Q: What is the target, and where does the binder sit?

A: It is a Staphylococcus transposase family protein, or possibly one domain of it. The site lies mostly on strands, where a hydrophobic patch is bordered by basic side chains.

Q: The target sequence is: MSNCIAETLEIKDENIILENRVERFSNGYITAKCYFGTLTYTPNHCENCGFPNENHRIVKNGKRQILIKVPKVSEVPTYISLKKQRFLCRQCHSTFVAQSEIVDKHCVISNNTKK

The starting minibinder, 64 residues long, is: QTAFERMFNRMQRVMDSMLSNGIDDADELRDKLDAIMDEYPEVSEKEQEMVFTFVMIMFMEAIQ

The predicted pose of the binder on its target:
């Protein structure tokens, strides 16, 4: 079944599933709305060591929340709270997180990582 | 005050302090909020998610 919220927000990534849920946040001066979703997939290999994902070599290891600012909906500042799946490679014992071009294009908080 | 209220108030005070000092570094706020949430394991993950989301959004709107 298609995710109607994803279509409304123009999210074109099959690995992003948005919840049928919206929250409004206000402090009396600012009002914003936020949608919620998860970015996950089954990696084919470890991004760090290159070892193929065979026999459940790469496992889920928690999630990392990020916020993405998207175009206003109904003239209200609008965000997506996205939980990115974190993975652990049992071969090299390192971790990495799920990626999406949508995150790179719209991210406000995650792409502000200090360099 | 409940654990939830104490956590929320601390997170808001950090945001307010950063804003009043002209600090617009969202990654710094995120790291500080993560540390606070770790001190309150008795607050559910859902409640922590909602407060984190609220504080981060208010911060992002304020620094624009």
């Amino acid at each position: 079944m298609s995710n109607c919220i994803a279509e409304t927000l123009e999210i074109k990534d099959e690995n992003i599933i948005l919840e049928n849920r919206v929250e409004r946040f206000s402090n009396g001066y600012i009002t914003a709305k936020c949608y919620f979703g998860t970015l996950t997939y089954t990696p084919n290999h470890c991004e760090n060591c290159g070892f193929p994902n065979e026999n459940h070599r790469i496992v889920k290891n928690g999630k990392r929340q990020i916020l993405i600012k998207v175009p206003k909906v109904s003239e209200v500042p609008t965000y997506i709270s996205l939980k990115k799946q974190r993975f652990l490679c049992r071969q090299c014992h390192s971790t990495f997180v799920a990626q999406s071009e949508i995150v790179d294009k719209h991210c406000v908080i995650s792409n502000n990582t200090k360099k | 005050q409940t654990a939830f209220e104490r956590m929320f108030n601390r997170m808001q005070r950090v945001m307010d302090s950063m804003l009043s000092n002209g600090i617009d570094d969202a990654d710094e706020l995120r790291d500080k909020l993560d540390a606070i949430m770790d001190e309150y394991p008795e607050v559910s993950e859902k409640e922590q998610e909602m407060v984190f989301t609220f504080v981060m959004i208010m911060f992002m709107e304020a620094i624009q």

What evidence is there for how its variants behave?

A: All structures and outcomes are computed, and none is confirmed by experiment.

Q: Tell me what F to Y at position 52, I to M at 57 and M to Y at 60 in the binder do to affinity.

A: They lower predicted affinity sharply. In the starting binder's third helix, F52 touches target Q65, I57 nestles among target F25, C34, L67 and Y79, and M60 meets target Y79 and V108. The variant cannot be placed reliably, so its contacts are unknown.

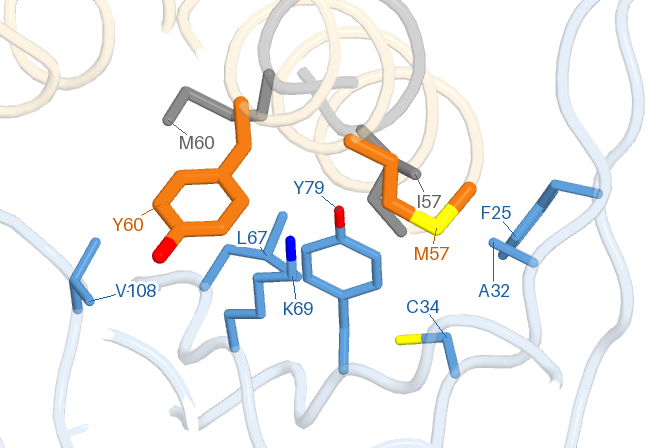
I to M at 57 and M to Y at 60 near target F25, L67 and Y79, with old side chains gray, new ones orange and target residues blue. In every panel, a dashed line is a polar contact in that particular model; the discussion ignores those that don't recur across predictions.

Q: How do D to E at position 34 and F to Y at 54 change affinity?

A: They probably raise it, and both carry forward. On the second helix, E34 forms a salt bridge with target R64, which the shorter aspartate may not reach. Binder Y54 keeps the contact with target F25. Neither substitution is tested alone.

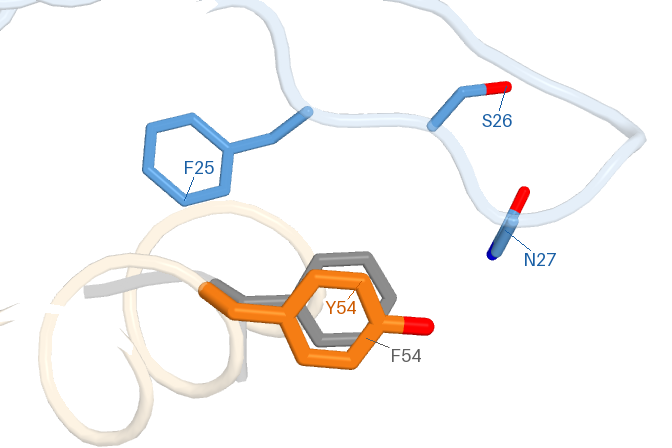
F to Y at 54, beside target F25, S26 and N27.

Q: Suppose E to D at positions 34 and 49 and I to R at 57 were introduced. What would happen to binding?

A: It would probably weaken greatly, and no dependable pose emerges. Shorter acids may strain the salt bridges from binder 34 to target R64 and from binder 49 to target R21 and K83, while arginine brings charge to a hydrophobic patch.

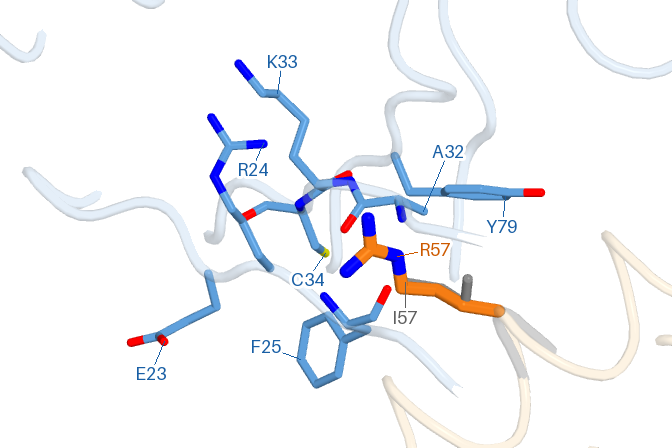
I to R at 57, overlaid on the earlier pose near target F25, C34 and Y79.

Q: Do D to E at position 31, M to K at 50 and I to M at 57 compromise recognition?

A: Yes, predicted recognition suffers badly. Binder D31 normally pairs with target R64, and M50 lies against target E23, F25 and F36. With the variant's placement uncertain, disturbed packing at 50 and 57 is only a guess.

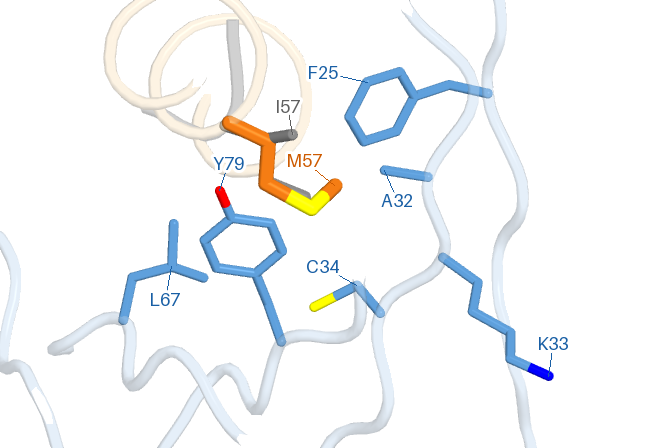
I to M at 57, among target F25, C34, L67 and Y79.

Q: Is the variant with R to K at position 30, M to Y at 50 and I to L at 57 predicted to strengthen or weaken binding?

A: To weaken it greatly. Binder 30 remains a positive charge near target R64, Y50 retains only target F25, and L57 loses target L67. Leucine's different branching may fit poorly, though its effect is not isolated.

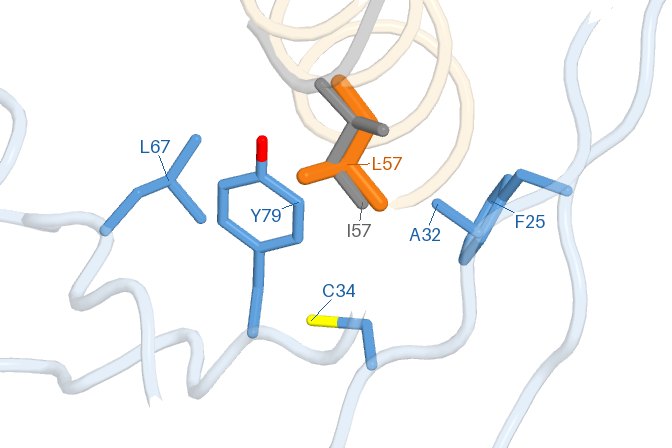
I to L at 57, among target F25, C34, L67 and Y79.

Q: Tell me what R to M at position 30 and E to D at 45 do to affinity.

A: They raise predicted affinity, giving the best design so far. Binder 30 trades a like charge near target R64 for packing against target I66 and L67. That plausibly matters more than position 45, where neither acid makes lasting contact.

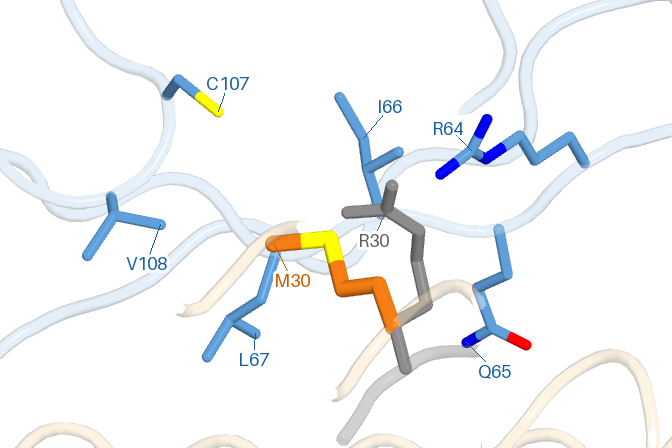
R to M at 30, near target R64, I66 and L67.

Q: How do E to V at position 34 and E to H at 49 change affinity?

A: They probably lower it a great deal. Binder 34 loses its salt bridge, by now with target R86, and binder 49 loses those with target R21 and K83. The pose shifts, and histidine's hydrogen bonds to target Q65 and S81 apparently cannot compensate.

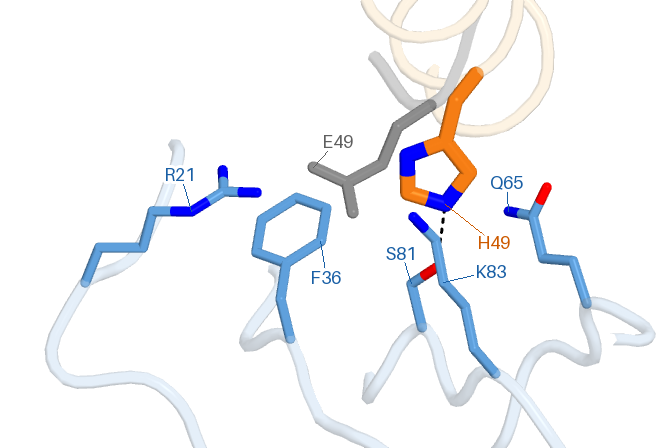
E to H at 49, near target R21, Q65, S81 and K83.

Q: Suppose E to P at position 34 and F to M at 52 were introduced. What would happen?

A: Binding would probably weaken. The bridge to target R86 disappears, and proline may disturb the helix. Binder M52 only grazes target Q65, whereas phenylalanine rests on both Q65 and I66.

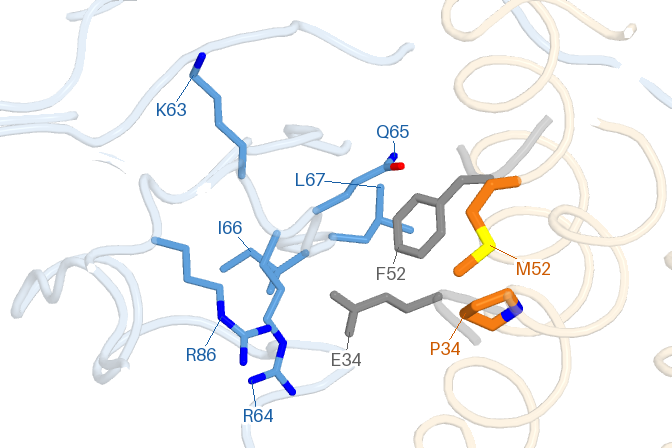
F to M at 52 and E to P at 34, near target Q65, I66 and R86.

Q: Do M to E at position 30 and T to A at 53 compromise recognition?

A: Yes, predicted recognition declines. Binder E30 still touches target I66 and hydrogen-bonds to the L67 backbone. Alanine, however, gives up threonine's packing on target C34 and S81 and its hydrogen bonds to Q65 and S81, a plausible cause.

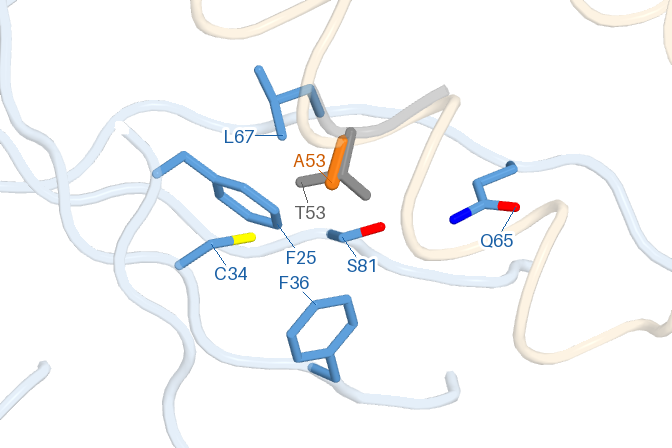
T to A at 53, near target C34, Q65 and S81.

Q: Is the variant with M to Q at position 30, F to D at 52 and I to M at 57 predicted to strengthen or weaken binding?

A: To weaken it severely. Binder Q30 leaves target I66 and L67 for R64, D52 hydrogen-bonds to target Q65 but loses I66, and M57 misses target L67. All three seem to erode hydrophobic packing on one strand.

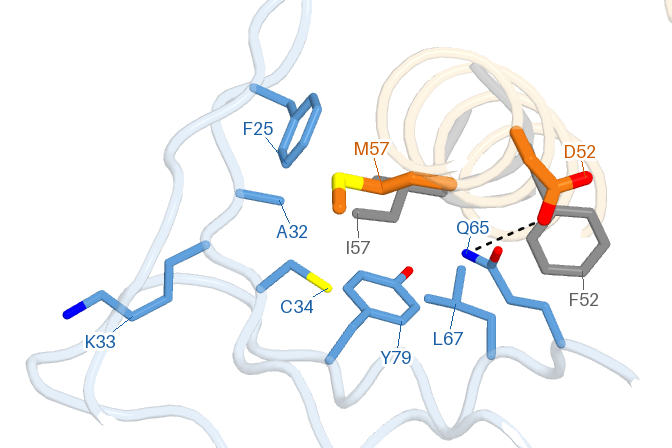
I to M at 57 and F to D at 52, near target F25, Q65 and L67.

Q: Tell me what K to A at position 46, Y to H at 54 and E to K at 61 do to affinity.

A: They lower predicted affinity steeply. Alanine removes a like charge near target R21, and histidine still meets target F25. Binder K61 keeps target I30 but loses P77 and glutamate's hydrogen bond to Y79, perhaps the larger cost.

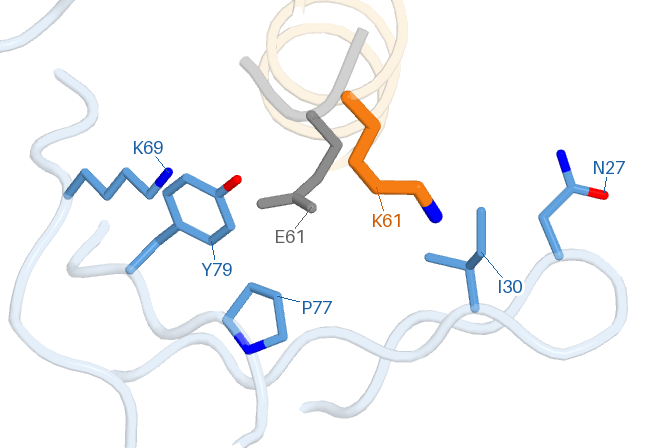
E to K at 61, near target I30, K69, P77 and Y79.

Q: How do M to E at position 30, E to N at 34 and M to Y at 50 change affinity?

A: They probably raise it, making this the best design so far. In a shifted pose, binder E30 pairs with target R64 while still touching I66. Binder N34 exchanges the bridge to target R86 for packing on R64 and a hydrogen bond to the Q65 backbone. Binder Y50 touches only target F25. Both E30 and Y50 appear in earlier losing variants, so a combination's failure need not condemn each member.

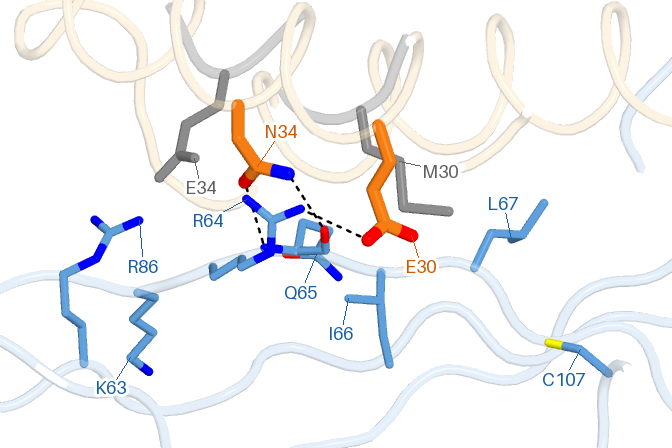
M to E at 30 and E to N at 34, near target R64, Q65 and I66.

Q: Suppose E to W at position 49 and T to L at 53 were introduced. What would happen?

A: Binding would probably weaken greatly. Tryptophan hydrogen-bonds to target S81 but forfeits the salt bridge to R21. Leucine adds contact with target L67 but loses threonine's hydrogen bond to S81. Bulk seems a poor replacement for these polar groups.

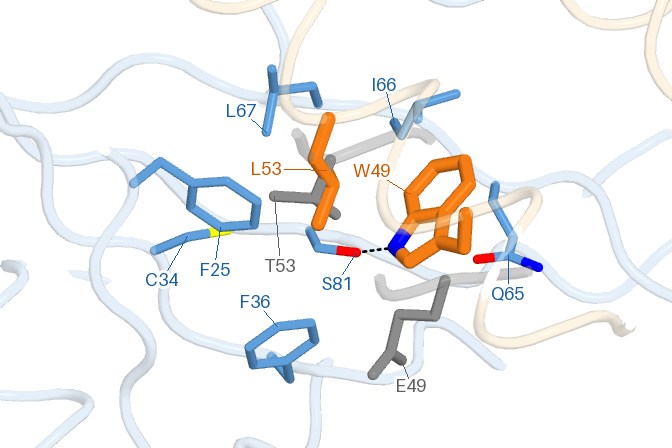
E to W at 49 and T to L at 53, near target F36, Q65 and S81.

Q: Do S to E at position 20, D to E at 27 and E to R at 30 compromise recognition?

A: No, predicted recognition is about the same, and the variant is not kept. Binder 20 and 27 make no stable contact either way. Binder R30 keeps target I66 but loses the bridge to R64. That target arginine also switches from binder D31 to D38, which may compensate.

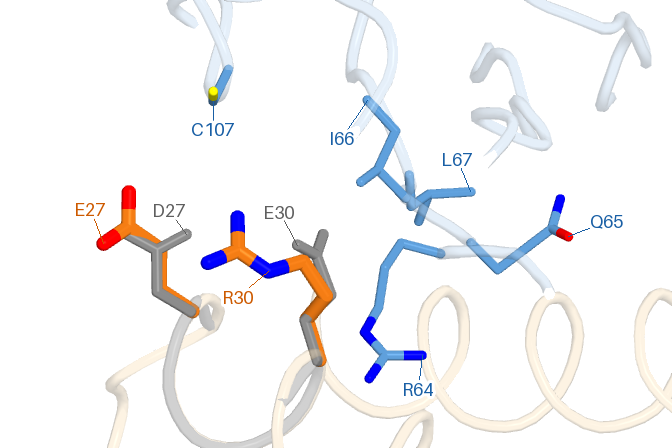
E to R at 30 and D to E at 27, near target R64 and I66.

Q: Is the variant with T to S at position 2 and K to R at 32 predicted to strengthen or weaken binding?

A: Neither; predicted binding stays about the same, and the best design so far stands. Binder 2, in a loop, and 32, in the second helix, have no persistent target partner before or after.

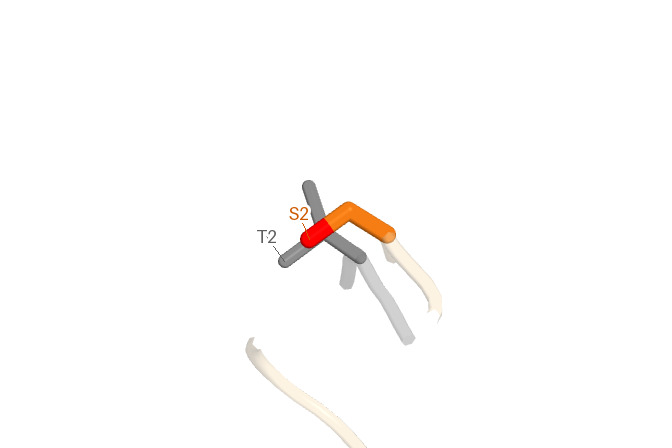
T to S at 2, with no target residue close enough to draw.

Q: Tell me what K to R at position 32 and V to A at 51 do to affinity.

A: They leave predicted affinity essentially unchanged and are not adopted. Neither position engages the target with either side chain, although 51 lies on the main contact helix.

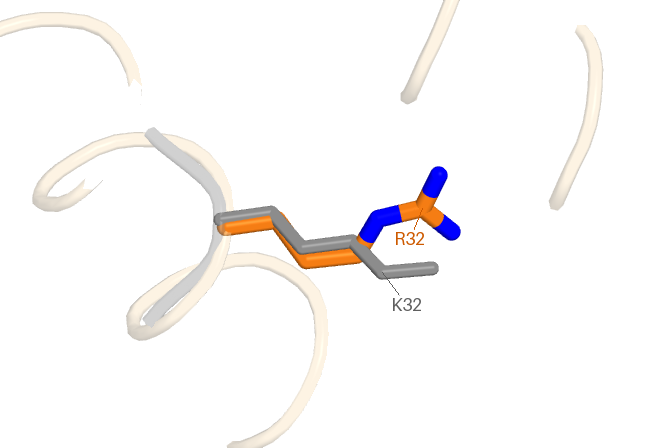
K to R at 32, with no target residue near enough to show.

Q: Which design is best overall?

A: The one with R to E at position 30, D to N at 34, E to D at 45, M to Y at 50 and F to Y at 54. Its interface is confidently modelled, and its predicted binding is far better than the start's.

Its sequence is: QTAFERMFNRMQRVMDSMLSNGIDDADELEDKLNAIMDEYPEVSDKEQEYVFTYVMIMFMEAIQ

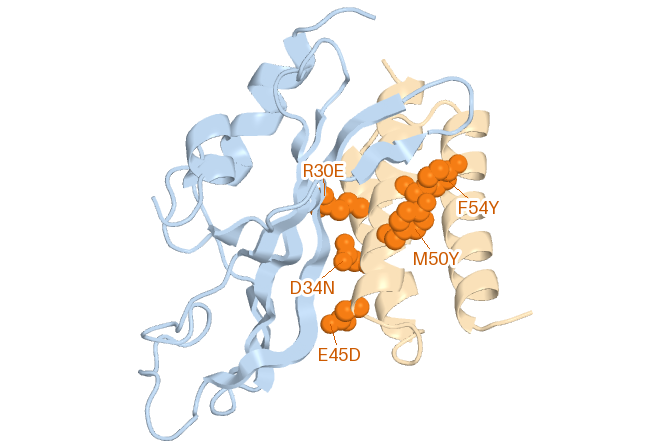
The whole final complex, with the target pale blue, the binder pale orange and side chains that differ from the start as orange spheres.

Q: What does this target want from a binder?

A: The predictions favor a helix covering the patch around target F25 with binder Y50, Y54, I57 and M58, while F52 rests on target Q65 and I66. Every variant replacing I57 fares far worse, though always alongside other substitutions. They also favor specific polar partners: binder E49 for target R21, a small hydroxyl-bearing T53 for target S81, and E61 for target Y79.

On the second helix, the favored arrangement has acids facing target R64 and R86, with binder N34 reaching the target backbone. Position 30 accepts several chemistries. The predictions argue against losing the acids at 49 or 61, shrinking F52, replacing T53 with a nonpolar residue, and placing proline at 34 or a charge at 57.